How does a protein grip a mostly helical surface where greasy side chains lie among polar and charged ones? Burying the former is rewarded, while burying the latter without a partner is costly. Our target is a carrier domain-containing protein from Bacillus, and our binder is a nanobody. Every structure and binding effect here is inferred by computation, not observed.

The target: MLAKRIEEFIKDEVFMEESIDTIPGDLDLITTGVLNSLSVMKLIGYVEGLKNVKFKEEEIVIDNFSSINKVVEFINKQ

The starting nanobody: QVQLQESGGGLVQAGGSLRLSCAASGRTSGLDTMGWFRQAPGKEREFVTAIQWSSGNTNYADSVKGRFTISRDNAKNTAYLQMNSLKPEDTAVYYCAGLFPPTDSPRSLRYYWGQGTQVTVSS

This is the structural model for those sequences.
């Protein structure tokens, strides 16, 4: 499931140990500081790699990448 | 808005070295992070390395640790990737990426890619 793959990627970037906690799909990953700028860059690159695309500048906006749900929604529009 | 200009690619023998550069120009104030991804033919793009501009903190993919070093020149808005002990598996198009911090008004990310530079490592 795409949302689960995104969650696991984020856990690997933020958490180095096994965790039973889930990341709420609507948690704002950027403004809460869960993702720093390095991990945001990795997330965008990961998502582009999943779809083998380069997103346009206007597509790389907070509304598309600020939470797991937003990323999944953006990908499904592609 | 922002342009990333890459240079330094080419053909090199296994065990050799190359140094890539990525210079940011245009509206570069607030540059937050620069790094490289690479994509070999028929493969997905993969993360190579990145450096956070203010802190100097770096991150490396396991496949390049100990061989590649990223550095920056803040005054020139330029990142450098020193690639040593190159292997045929390092053959790929290398893409520089730059990230500027999101803003709340408007809510935007400024994320830019370079044109890509070919690195070919022959055995």

Numbering runs sequentially along each chain, without an antibody scheme. At the outset, the binder's CDR1 and CDR2 meet target S37 and L38, its framework lies against target M41, K42 and E48, and its CDR3 reaches target I60 through F65. Each design is made from the best so far, the parent, and compared with it.

Suppose we claim that L99I+P101L+Y111F, all in CDR3, leaves predicted binding about equal. True or false? False; it is predicted to bind better. I99 extends leucine's contact with target S37 to V40 and M41, L101 grazes S37, and F111 keeps tyrosine's contacts with target M41, I44 and I60. Extra nonpolar packing plausibly outweighs the loss of hydrogen bonds from binder T33 and Q52 to S37, though no single mutation can take the credit. This becomes the parent.

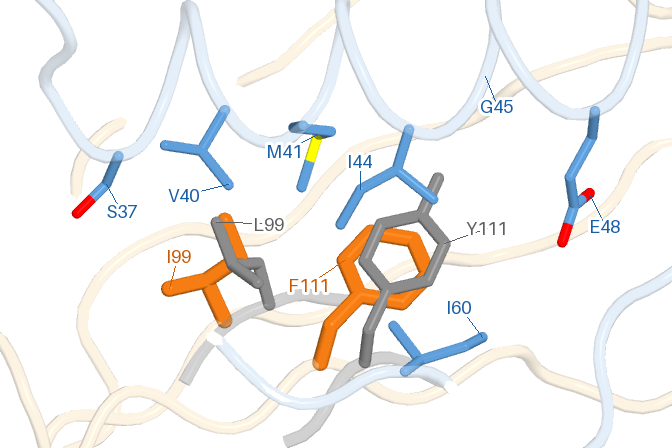
Y111F and L99I beside target S37, V40, M41, I44 and I60, with old side chains gray, new ones orange and target residues blue. Throughout, dashed lines are the polar contacts of just the one model drawn; the text goes by what most predictions agree on, which may be fewer bonds.

Would D32H+T33S+A97S likely compromise the hold on the target? Yes, severely, by prediction. In the parent's CDR1, D32 hydrogen-bonds to target S37 and T33 touches M41, as does CDR3's A97. The design cannot be placed reliably, so we can only suspect that serines suit that methionine poorly, or that the aspartate is missed.

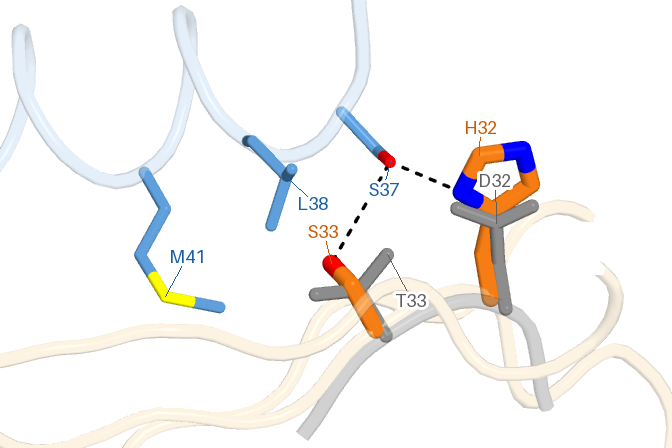
T33S and D32H near target S37, L38 and M41.

If I99L+R107S+F111L were made, would binding suffer? Yes, it is expected to. L99 retreats to target S37 alone, and L111 keeps I44 and I60 but loses M41. S107 exchanges arginine's salt bridges with target D28 and D63 for a backbone hydrogen bond to I62. Thinner coverage of M41 is one possible cause.

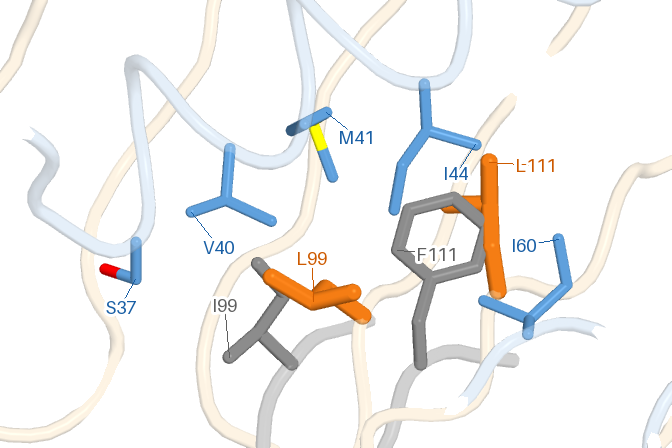
F111L and I99L with target S37, V40, M41, I44 and I60.

Up, down or flat: how does G35I+I99H affect predicted binding? Far down. No trustworthy complex emerges. The parent's G35, in CDR1, just brushes target M41, so isoleucine may not fit there, while histidine brings polarity to where I99 meets target V40 and M41.

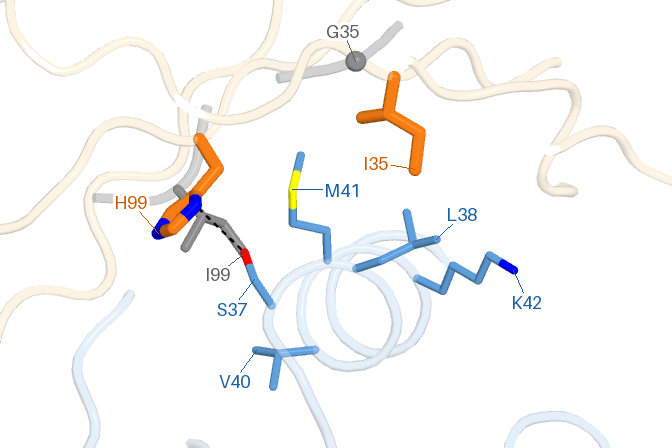
I99H and G35I near target S37, V40 and M41.

Can you tell me how binding shifts, if at all, with I99H+R107V? The prediction shifts downward. H99 keeps only target S37, giving up V40 and M41. V107 rests on target V61 and makes a backbone hydrogen bond to I62, which apparently cannot repay the lost packing and salt bridges.

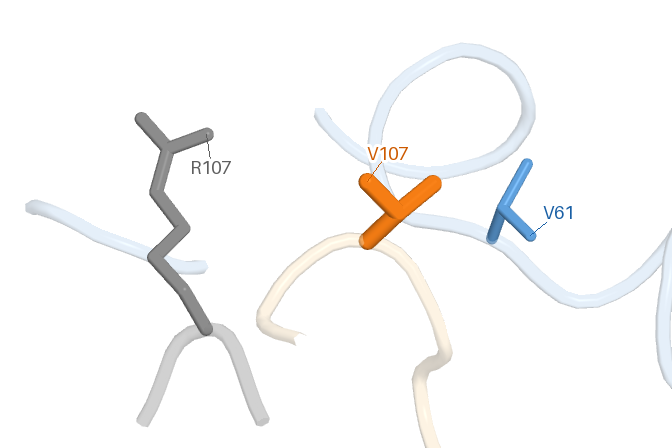
R107V beside target V61, with the old binder laid onto the new pose.

Does R107S+F111L leave binding intact? No, it is predicted to impair it. S107 loses the salt bridges and hardly reaches target I62, while L111 again misses M41. This pair is therefore unfavorable even with I99 retained, although we cannot divide the blame.

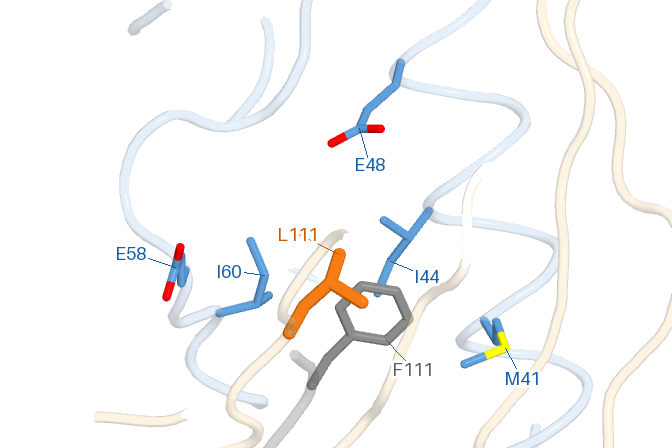
F111L with target M41, I44 and I60.

Here is a claim: the I99L+F100H design and the parent bind about equally. True or false? False; the design is predicted to bind far better. L99 touches target S37 and V40 but releases M41, and CDR3 position 100 has no lasting target contact before or after. Elsewhere, binder T33 regains its hydrogen bond to S37 as D32 loses its own, F37 reaches target I44, and Q39 bonds to target K54. The contacts do not really explain so large a gain. This is our new parent.

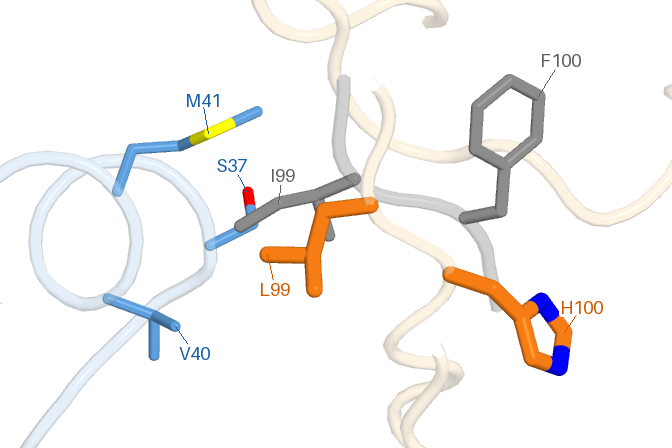
I99L and F100H, with target S37, V40 and M41.

Would A50V+N57F+Y112K be likely to loosen the grip? Yes, the prediction is weaker. In CDR2, V50 presses on target L38 and M41, which alanine only skimmed, while F57 stays as marginal to L38 as asparagine was. CDR3's K112 keeps tyrosine's contact with target E57 and adds a salt bridge. These look like gains, but binder F47 loses M41 and P106 loses target T31, so perhaps the fit is disturbed.

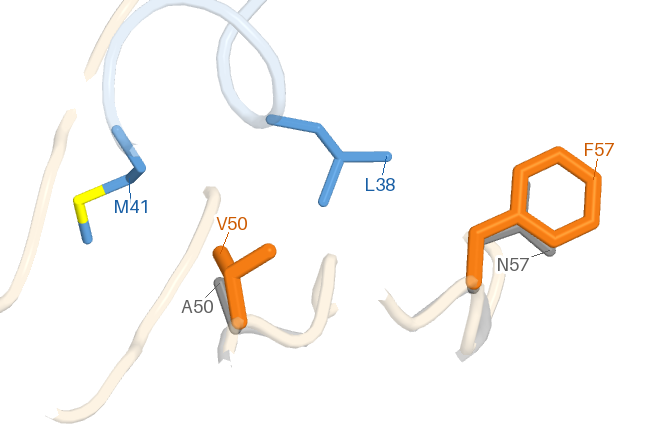
A50V and N57F beside target L38 and M41.

If we made A50Q+G98S+F111Y, would binding suffer? Yes, heavily, in the computation. No dependable arrangement is found. The parent's A50 and G98 both lie at the edge of target M41, where larger polar groups may be unwelcome. Tyrosine at 111 sat well enough in the starting design, so it is a less obvious suspect.

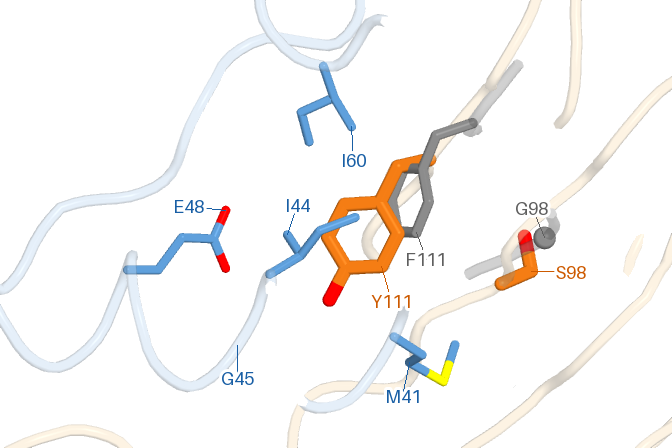
F111Y and G98S near target M41, I44 and I60.

Answer up, down or flat: what does A97Y+L99Y+R107K do to predicted binding? Sharply down. The binder's position becomes uncertain. A97 and L99 lie against the target helix bearing S37, V40 and M41, and two tyrosines may overfill that space. In this parent R107 only grazes target T31 and I62, making lysine seem the milder change.

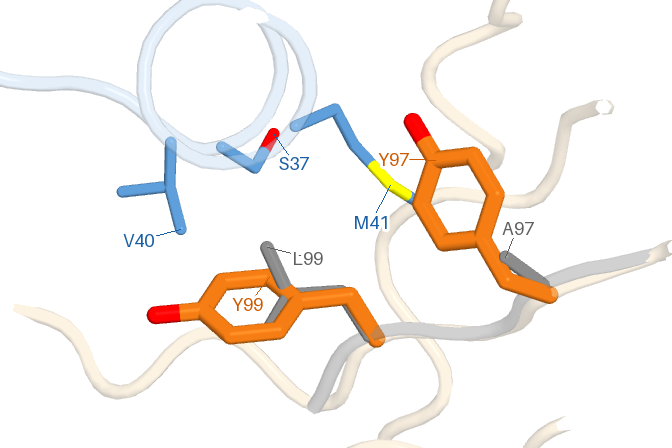
L99Y and A97Y near target S37, V40 and M41, with the design laid onto the parent's pose.

How does binding shift, if at all, with Q52V+L99Q? It is predicted to fall steeply. V52 keeps target L38 but cannot make glutamine's hydrogen bond to S37. Q99 touches target V40 and M41 and bonds to the backbone of S37 and M41, while binder L101 loses S37 and L109 loses target I60. The new bonds may not cover the cost of burying an amide.

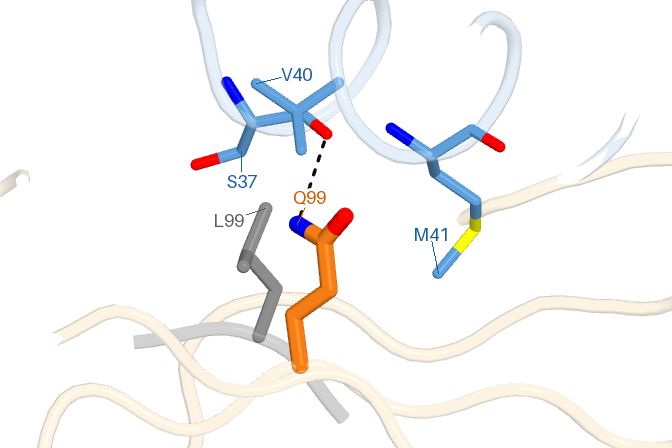
L99Q against target S37, V40 and M41.

Does P106G+R110E+F111I leave binding intact? No, the model has it weakening. G106 gives up proline's contact with target T31, and position 110 stays on the fringe of target I60 despite its reversed charge. I111 retains only I60, losing M41 and I44. As with leucine, a smaller side chain seems unable to span that patch, though glycine may also slacken the loop.

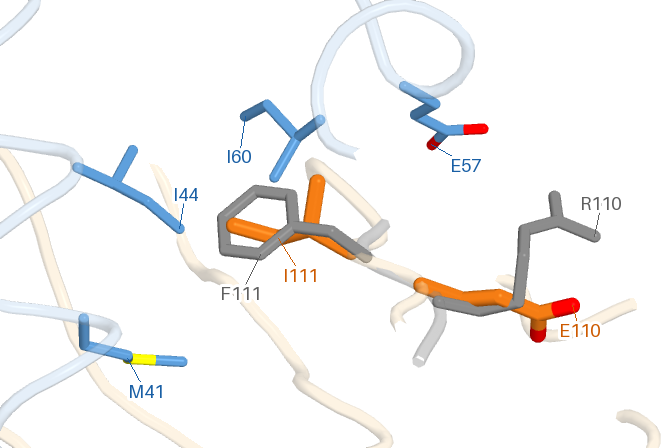
F111I and R110E with target M41, I44, E57 and I60.

True or false: Q52W+Y112T binds about as well as the parent? False; predicted binding is much worse. W52 preserves the hydrogen bond to target S37 and the contact with L38, while T112 replaces ring packing on target E57 with a hydrogen bond. Binder F37 loses target I44, Q39 loses K54, and E44 loses G49. Other contacts appear, so this framework slippage is only a partial explanation.

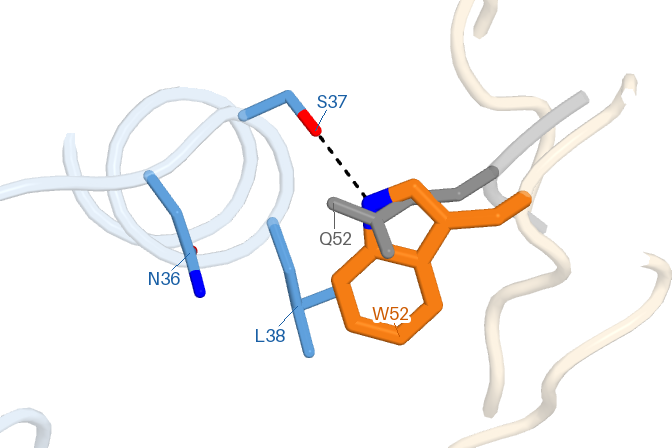
Q52W beside target N36, S37 and L38.

Would L99Y+Y112W likely compromise the hold? Yes, a large loss is predicted. No convincing complex forms in the model. Both mutations add bulk, one where L99 meets target S37 and V40, the other where Y112 meets target E57. Tyrosine at 99 has now twice accompanied this result, which suggests crowding without isolating it.

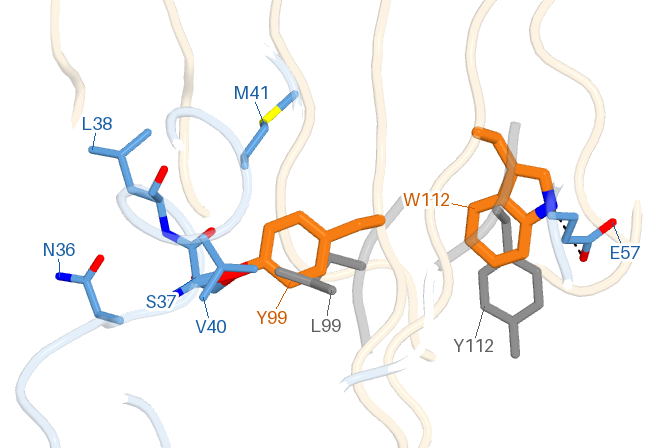
L99Y and Y112W near target S37, V40, M41 and E57.

With L99E+R110M+F111R, would binding suffer? Yes, it is expected to suffer greatly. The model cannot settle on a placement. Charges replace the side chains that cover target V40, M41, I44 and I60, and stripping water from them there is probably expensive. R110 has little target contact to lose.

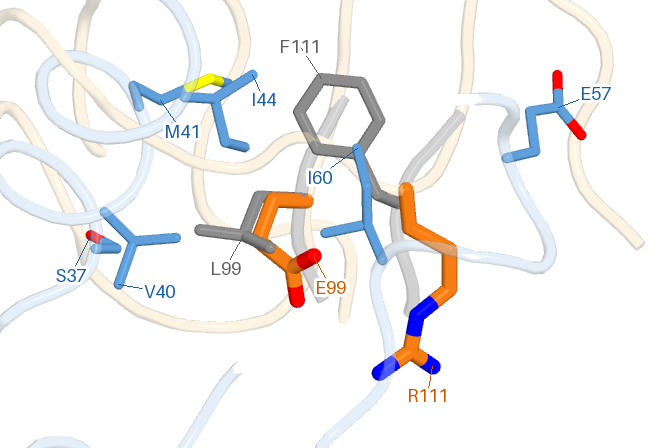
F111R and L99E near target V40, M41, I44 and I60, with the design laid onto the parent's pose.

Up, down or flat for predicted binding with N57R+T103I? Roughly flat. R57 leans on target L38, which asparagine scarcely reached, and CDR3 position 103 stays clear of the target either way. Both positions seem peripheral, and the parent stays.

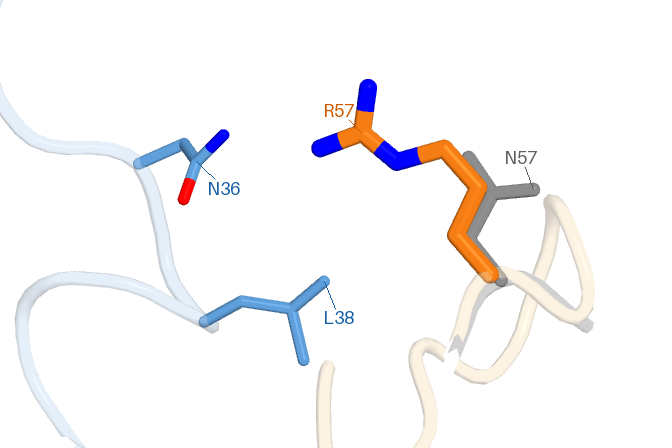
N57R beside target N36 and L38.

Could you say how binding shifts, if at all, with L101Q+P106V+L109P? Strongly downward, by prediction. The binding geometry is left unresolved. In the parent, L101 meets target S37, P106 meets T31, and L109 covers I30, I60 and V61. Moving a proline within CDR3 while removing two leucines could disrupt both loop shape and packing.

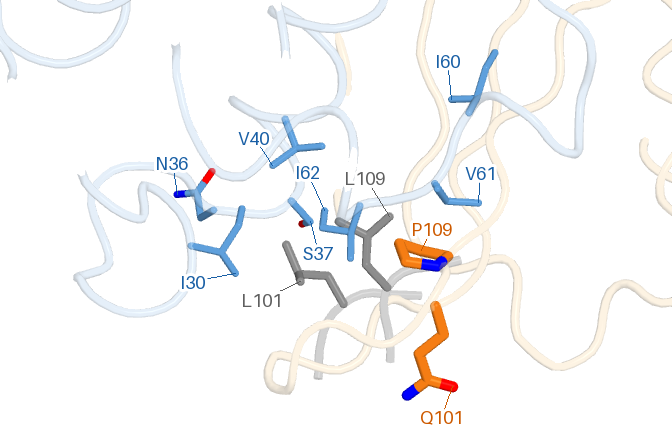
L109P and L101Q near target I30, S37, I60 and V61.

The best design overall is thus the one from I99L+F100H. It differs from the start by F100H+P101L+Y111F, has a confidently modelled interface, and is predicted to bind far better.

Its sequence: QVQLQESGGGLVQAGGSLRLSCAASGRTSGLDTMGWFRQAPGKEREFVTAIQWSSGNTNYADSVKGRFTISRDNAKNTAYLQMNSLKPEDTAVYYCAGLHLPTDSPRSLRFYWGQGTQVTVSS

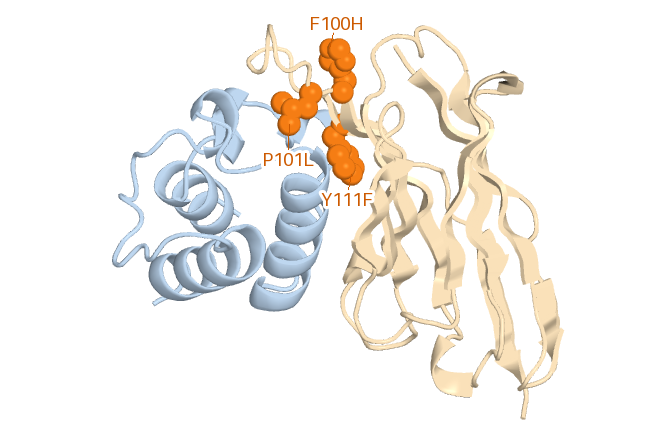
The final complex, with the target pale blue, the binder pale orange and side chains that differ from the start as orange spheres.

So what does this target want? The predictions favor nonpolar coverage of its V40, M41, I44 and I60. On the binder, that means phenylalanine at 111, leucine or isoleucine at 99, leucine at 109, and the framework rings F37 and F47, with small residues kept at 35, 50, 97 and 98. Around this core they favor polar partners: binder T33 and Q52 for target S37, N59 for K42, R45 for E48, and Q39 for K54. Binder Y112 and W113 are best kept against target E57, and H100 and L101 retained, although their separate contributions are unknown.

The predictions disfavor designs with polar, charged or aromatic residues at 99, smaller or charged ones at 111, added bulk beside target M41, or prolines moved within CDR3. Since the mutations always come in groups, these preferences remain inferences, and an added contact alone does not promise better predicted binding.